The target, an HNH nuclease domain-containing protein from unclassified Acidobacteriota, is modelled with the sequence: MHEWKIRSSPWYVRREVKKRDKGVCQSCGFDVVRAHREWRRARPPATDRAGRKRWRAARPLWEADHIVPVADGGGECGLDNYRLLCRACHLAVTTAWRASKKSNPAQREYRTA

The starting binder is a nanobody, numbered sequentially along its chain: QVQLVESGGGLVQAGDSLTLSCAASGRTYTLLLMGWFRQHPGKEREFVASINLLRGTPYYADSVKGRFTISRDDVKNMVYLQMNSLKPEDTAVYYCAAKRRAREVELAELYDYWGQGTQVTVSS

A model of the two together, with the target as the first chain:
């Protein structure tokens, strides 16, 4: 039942990863729970439309990061293949993974003949 | 599916310096932390130092602060432990270790991958 929900419910995965990882980025230690609370408390008045737009854009973001990406064979590996990362660390991990594919010719995919 | 290989261990005199190296291979992009533990004769493994692989933040056990420096080479997937002012108390088997999460850095049971170990012996 738990494993089936991991495969079929992205919301369930995000909730369980956040609970297991205690709302903390597993790279840099950024506390996404606290950041979200502080962000909510800083909401501008409804009469400040420009401030509200900037505020919505500043919402703290985080990901339930696949440790081994699906493209690299990481699908359906349970919660152990996930970690909470803040957006900045998630982008950095994704960038490093993509760079590792470009710098290793044996791993590069040849699509055209 | 990460392999770790240590090198650079040996016999030195008290006060000497030594650099340990750890080469990582396989799915190294999954790692967020690499570091070193050591095991004294008859004792459990103890944390020495580690480094966050995205941010470069180092962590040190109190017993080695100021004497040991951890560093990395992202291109070679190498982590180095520079050990200065070595003491007989530093005599141990040193293990490279790595984990996919960069939290709770001192808890050996939470490291996902381990090397075979390299002996460091410091004679007085």
């Amino acid at each position: 039942m738990h494993e089936w929900k991991i495969r079929s419910s992205p919301w369930y995965v995000r909730r369980e990863v956040k609970k297991r990882d205690k709302g903390v980025c597993q790279s840099c230690g950024f506390d996404v729970v606290r950041a979200h609370r502080e962000w909510r408390r800083a909401r501008p008045p409804a009469t400040d439309r420009a401030g509200r737009k900037r505020w919505r854009a500043a919402r703290p973001l985080w990901e339930a990061d696949h440790i081994v990406p699906v493209a690299d064979g990481g699908g359906e590996c349970g919660l152990d293949n996930y970690r909470l990362l803040c957006r900045a660390c998630h982008l950095a991990v994704t960038t490093a993974w993509r760079a590792s594919k470009k710098s290793n010719p044996a791993q590069r995919e040849y699509r055209t003949a | 599916q990460v392999q770790l290989v240590e090198s650079g261990g040996g016999l030195v005199q008290a006060g000497d310096s030594l650099t340990l190296s750890c080469a990582a291979s396989g799915r190294t992009y999954t790692l967020l932390l690499m570091g070193w533990f050591r095991q004294h004769p008859g004792k459990e493994r103890e944390f020495v130092a580690s480094i966050n692989l995205l941010r470069g933040t180092p962590y040190y056990a109190d017993s080695v602060k100021g004497r040991f420096t951890i560093s990395r080479d992202d291109v070679k997937n190498m982590v180095y432990l520079q050990m200065n002012s070595l003491k007989p108390e530093d005599t141990a088997v040193y293990y490279c270790a790595a984990k996919r999460r960069a939290r709770e850095v001192e808890l050996a049971e939470l490291y996902d991958y381990w090397g075979q170990g390299t002996q460091v012996t410091v004679s007085s």

The site comprises two target loops, Val24 to Gly29 and Ile67 to Asp72, together with Arg83 on a strand and the helical residues Ala92, Val93 and Trp97. The binder's CDR3 lies mainly along the first loop, CDR1 covers the second and reaches Arg83 and Trp97, and CDR2 meets target Ser27, Ala92 and Val93. All structures and effects on binding are computed, not measured. Each mutant is compared with the template, the best design up to that point.

R100H, in CDR3, is predicted to be beneficial and enters the template. Like arginine, histidine rests on target Ile67 and hydrogen bonds through its backbone to target Arg83, while binder Thr30 gains contact with target Val68. Removing a positive charge near Arg83 may also help.

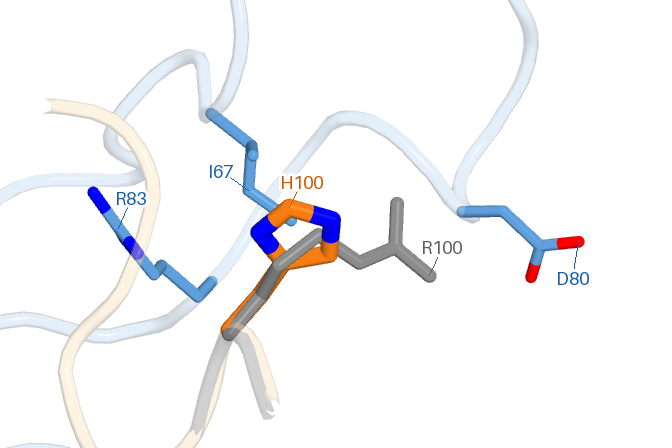
R100H, with the old side chain in gray, the new in orange, and target Ile67, Asp80 and Arg83 in blue. Here and below, any dashes link polar atoms that lie close in one sampled model; the text counts only contacts that most of the models share.

A102G is disfavored by the calculation. Alanine pairs its backbone with that of target Gln26 and lies against Ser27. Glycine still bonds to Gln26 but loses the Ser27 contact, and its flexibility may loosen CDR3, where neighboring contacts rearrange.

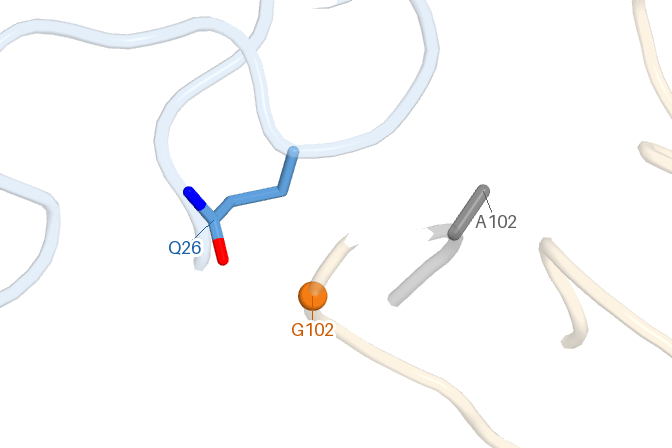
A102G beside target Gln26, with the old binder laid onto the new pose.

L54N, in CDR2, is predicted to be neutral and is not retained. Nonpolar contact with target Ala92 and Val93 gives way to a hydrogen bond to Ser27, apparently an even exchange.

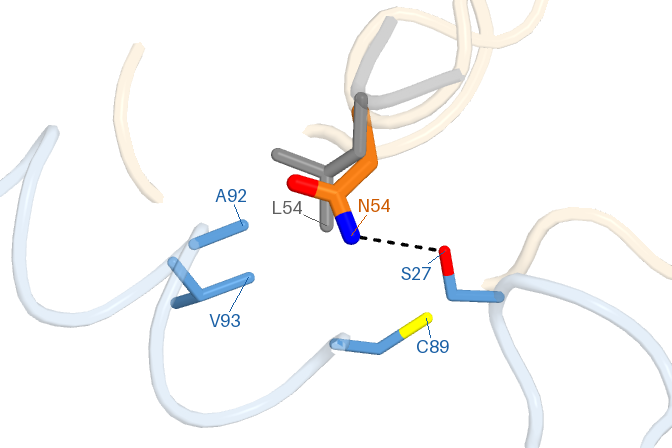
L54N with target Ser27, Cys89, Ala92 and Val93.

The calculation is indifferent to R103V, so arginine stays. Valine keeps the contact with target Gln26 but no longer reaches Val24, suggesting that neither length nor charge is essential at this CDR3 position.

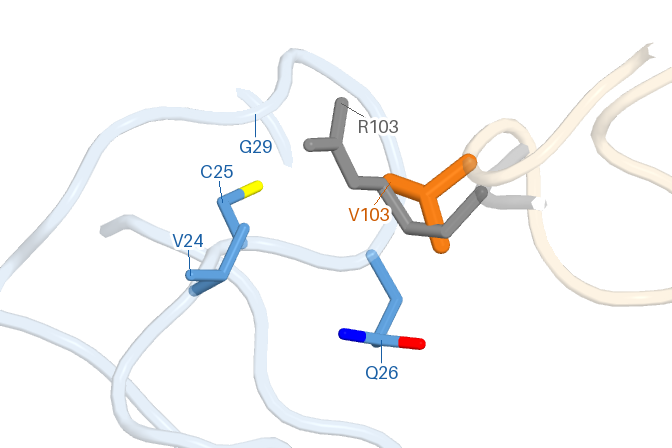
R103V with target Val24, Gln26 and Gly29.

L32D, in CDR1, is predicted to be strongly deleterious. Leucine sits against target Ser27 and Arg83, whereas the mutant cannot be placed reliably. Although aspartate could in principle pair with Arg83, the cost of burying its charge probably dominates.

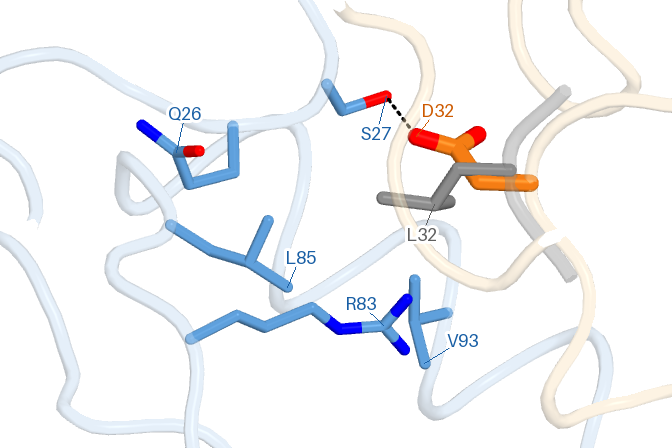
L32D with target Ser27, Arg83 and Leu85.

N52D/A102N is favored by the calculation, and both changes join the template. Binder Asn102 preserves alanine's contacts and adds a hydrogen bond to the backbone of target Ser27. Position 52 gives up its own bond to that backbone and now only grazes the serine, while binder Arg55 gains a bond to it. The benefit may come from this reorganized network, but cannot be assigned to either change alone.

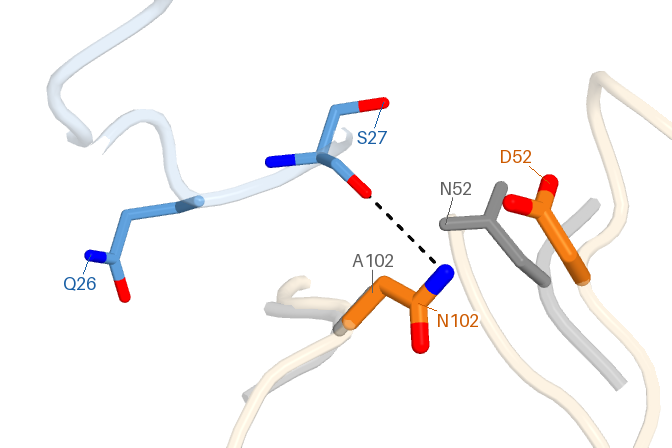
N52D/A102N with target Gln26 and Ser27.

For L32I, the prediction is deleterious. Isoleucine still touches target Ser27 and Arg83, but binder Tyr29 loses target Pro69 and binder Arg103 loses target Gly29. Branching closer to the backbone may shift how the binder sits.

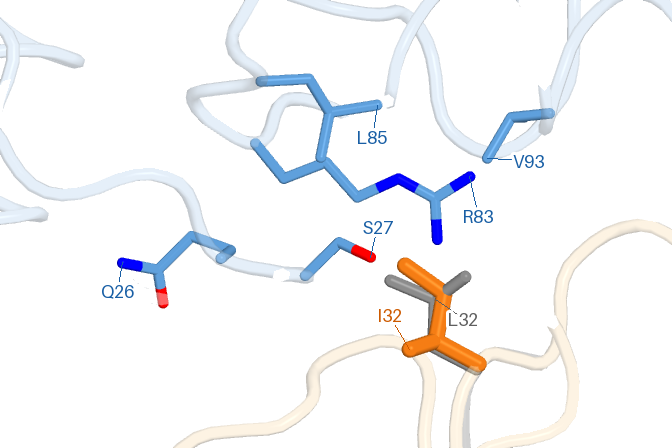
L32I with target Ser27, Arg83 and Leu85.

Y29T/R55S is strongly disfavored. In the template, binder Tyr29 contacts target Pro69 and Trp97 and hydrogen bonds to Asp72, while binder Arg55 bonds to target Ser27. The shorter replacements probably cannot span these distances, although the modelled complex is too uncertain to show this.

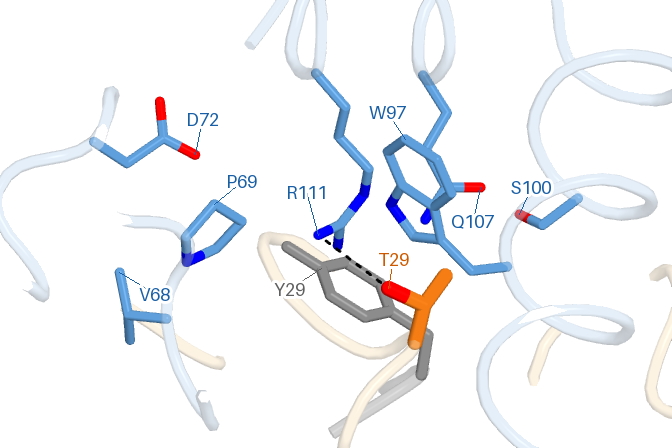
Y29T with target Pro69, Asp72 and Trp97.

R27W/T30M, both in CDR1, is predicted to be highly deleterious. Tryptophan leans on target Asp72 without arginine's hydrogen bond to its backbone. Methionine retains threonine's contacts with target Ile67 and Arg83, but neither new residue touches Val68, so the added bulk seems to fit this loop poorly.

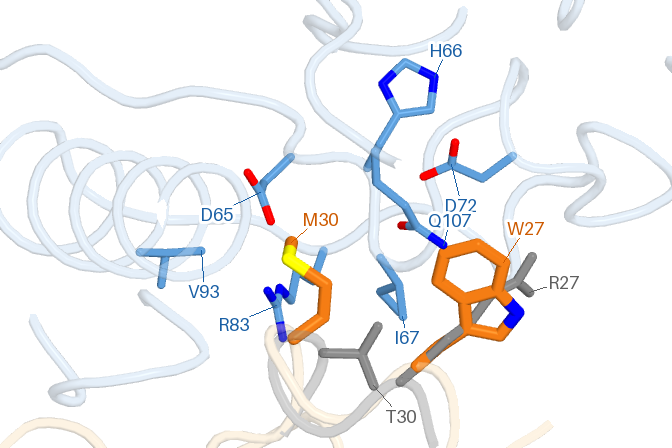
R27W/T30M with target Ile67, Asp72 and Arg83.

The calculation strongly disfavors R27K/Y29E. Lysine maintains the bond to the backbone of target Asp72 but loses Val68. Glutamate touches target Trp97 and Ser100, yet gives up Pro69 and replaces tyrosine's hydrogen bond to Asp72 with a nearby negative charge. Repulsion is a plausible contributor.

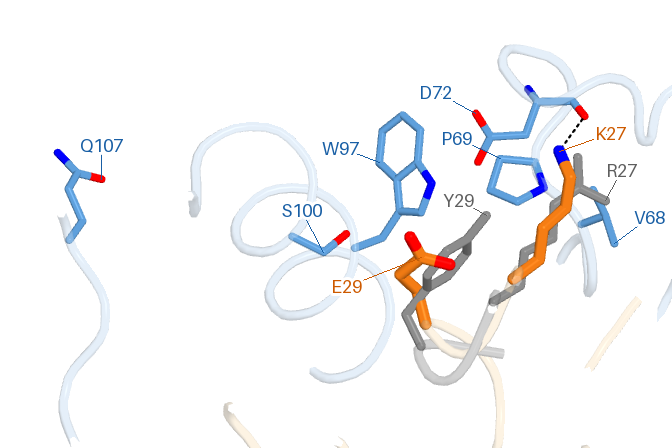
R27K/Y29E with target Val68, Pro69, Asp72 and Trp97.

R27A/R103S is predicted to be strongly deleterious. Alanine has no stable contact where arginine engaged target Val68 and Asp72, and serine trades packing along target Val24, Gln26 and Gly29 for a hydrogen bond to Gln26. The earlier neutrality of R103V points toward binder position 27, although serine need not behave like valine.

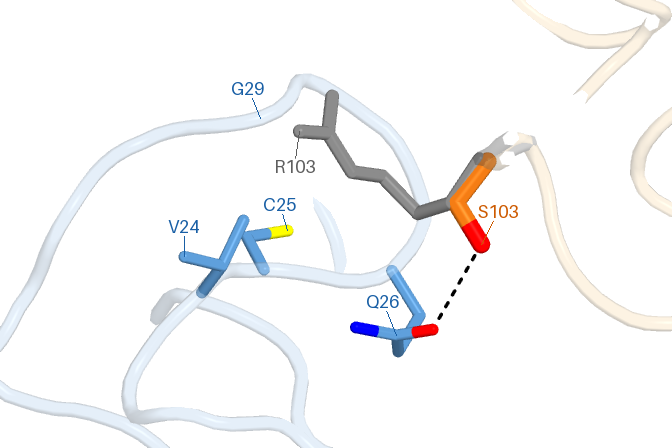
R103S with target Val24, Gln26 and Gly29.

L32G/R103I is heavily disfavored. Glycine gives up leucine's contacts, while isoleucine settles against target Gln26 and Cys28. Hydrogen bonds from binder Thr30 to target Arg83 and from binder Asn102 to target Ser27 also disappear, perhaps because a gap at position 32 unsettles both CDRs.

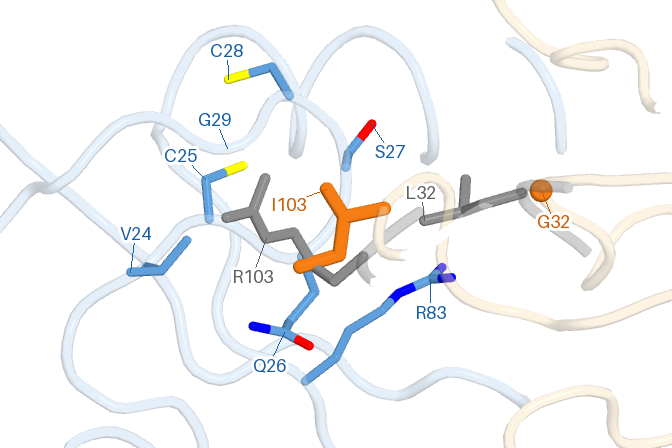
L32G/R103I with target Gln26, Ser27, Cys28 and Arg83.

Y29F/H100Y is predicted to be deleterious. Tyrosine at 100 reproduces histidine's contacts. Phenylalanine at 29 keeps target Trp97 but loses Pro69 and, lacking a hydroxyl, the bond to Asp72. Binder Arg27 loses its bond to Asp72 as well, suggesting that the hydroxyl helps position CDR1, though its effect is not isolated.

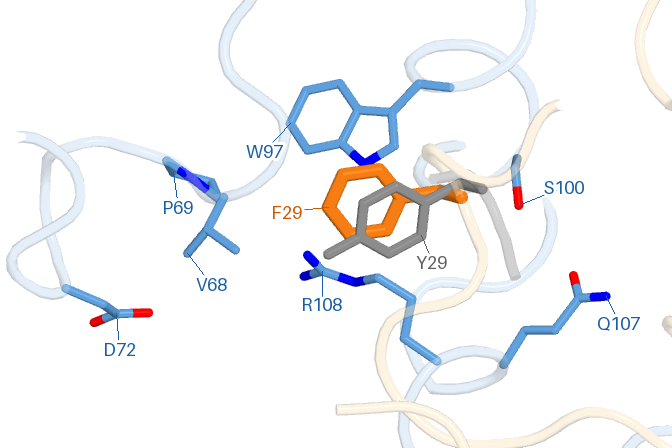
Y29F with target Pro69, Asp72 and Trp97.

H100Y/R103Y is strongly disfavored by the calculation. Position 100 again keeps its contacts, but tyrosine at 103 only brushes target Val24 and Gln26 and misses Gly29. A rigid ring may follow this loop poorly, although a cost from H100Y cannot be excluded.

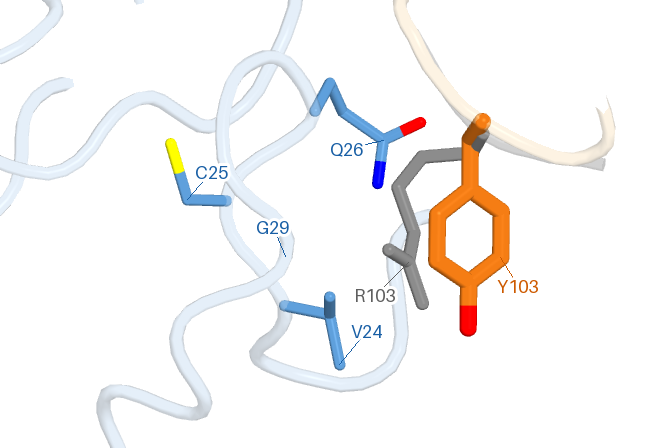
R103Y with target Val24, Gln26 and Gly29.

With L32F, the predicted effect is strongly deleterious. The ring keeps target Ser27 and Arg83 and also reaches Gln26, Leu85 and Val93, while binder Arg103 loses target Gly29. The additional contacts may reflect crowding of a space already filled by leucine.

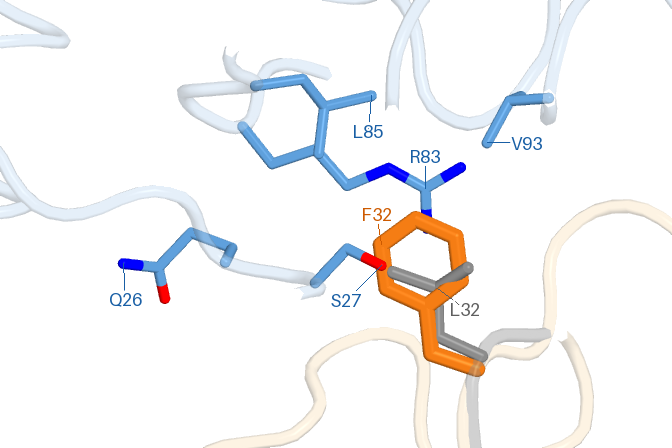
L32F with target Gln26, Ser27, Arg83, Leu85 and Val93.

The calculation heavily disfavors L32S. No dependable binding geometry emerges, and a small polar side chain presumably cannot replace leucine's packing against target Ser27 and Arg83.

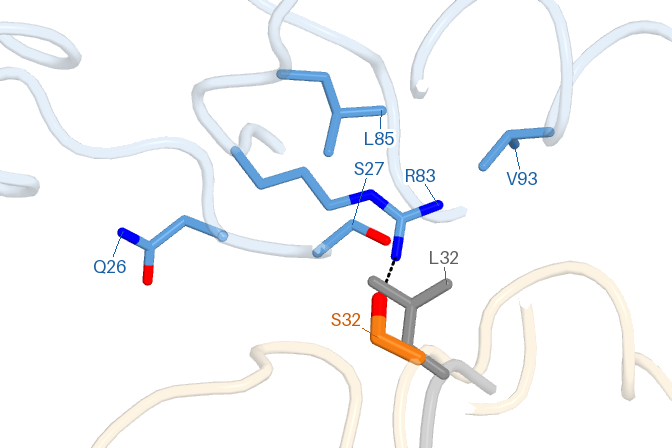
L32S with target Ser27, Arg83 and Leu85.

T30S is predicted to be deleterious. Serine retains target Ile67 and the backbone bond to Arg83 but loses Val68, probably for want of threonine's methyl group. A new salt bridge between binder Arg27 and target Asp72 does not appear to compensate.

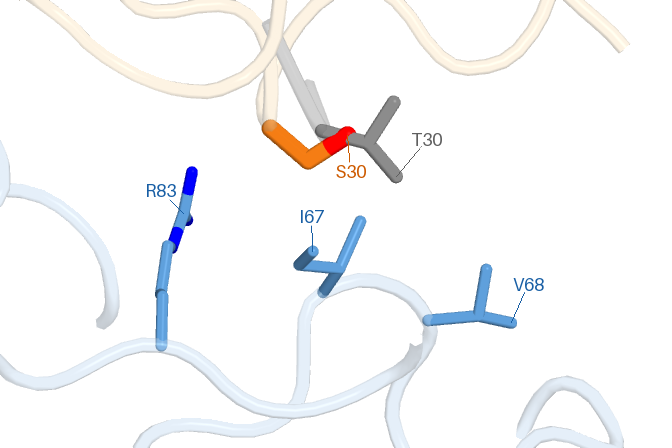
T30S with target Ile67, Val68 and Arg83.

D52S is disfavored. Aspartate has only marginal contact with target Ser27 and serine has no persistent contact, but the bond from binder Arg55 to Ser27 is also lost. Asp52 may therefore act indirectly, orienting the nearby arginine through its negative charge.

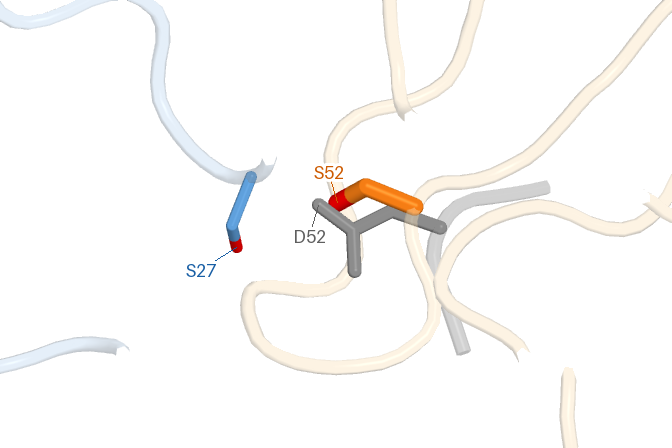
D52S with target Ser27.

N102R is predicted to be highly deleterious. Arginine preserves asparagine's interactions with target Gln26 and Ser27, while binder Arg101 gains a bond to the backbone of target Asp80 and binder Arg103 loses target Gly29. These contacts do not explain so large an effect.

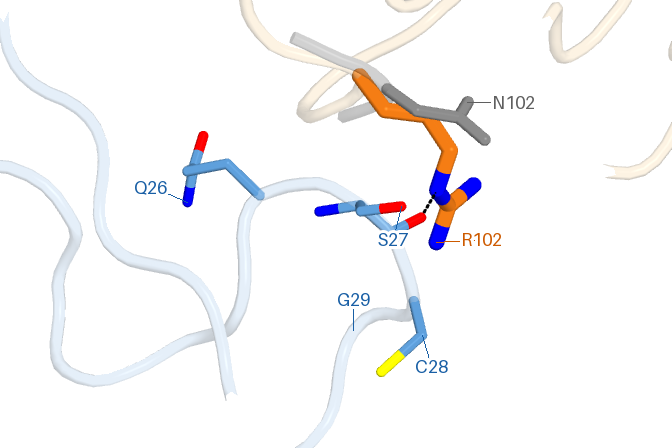
N102R with target Gln26, Ser27, Cys28 and Gly29.

The best design overall carries N52D/R100H/A102N and is favored over the starting nanobody, with moderate confidence in its predicted interface. Its sequence is: QVQLVESGGGLVQAGDSLTLSCAASGRTYTLLLMGWFRQHPGKEREFVASIDLLRGTPYYADSVKGRFTISRDDVKNMVYLQMNSLKPEDTAVYYCAAKHRNREVELAELYDYWGQGTQVTVSS

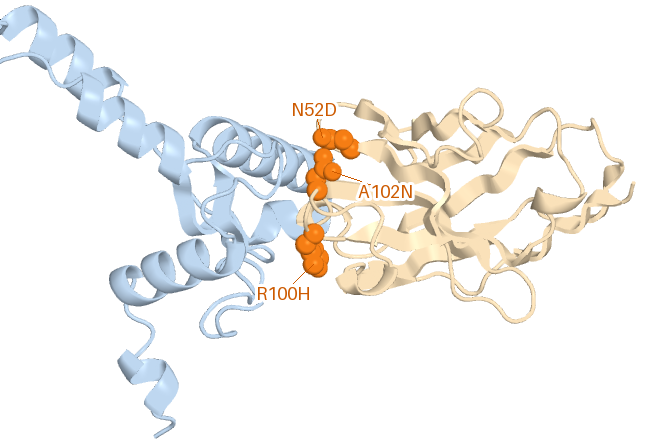
The final complex, with the target in pale blue, the binder in pale orange and the side chains that differ from the start as orange spheres.

Against this target, the predictions favor a binder that preserves its CDR1 contacts. Binder Arg27 and Tyr29 combine packing with hydrogen bonds to target Asp72, and binder Thr30 fits against target Ile67 and Val68. Position 32 calls for leucine, since the smaller, charged, differently branched and aromatic replacements are all disfavored. The evidence for positions 27 and 29 comes only from paired changes, but argues against shortening either or placing an acid near target Asp72.

In CDR3, the calculation prefers histidine to arginine at 100, near target Arg83. Around target Ser27, it favors a polar network of binder Asn102 and Arg55, apparently supported by Asp52. Glycine or arginine at 102 and serine at 52 are best avoided. Binder positions 54 and 103 appear more permissive, accepting asparagine and valine respectively without predicted gain, although every double mutant that replaces Arg103 is strongly disfavored.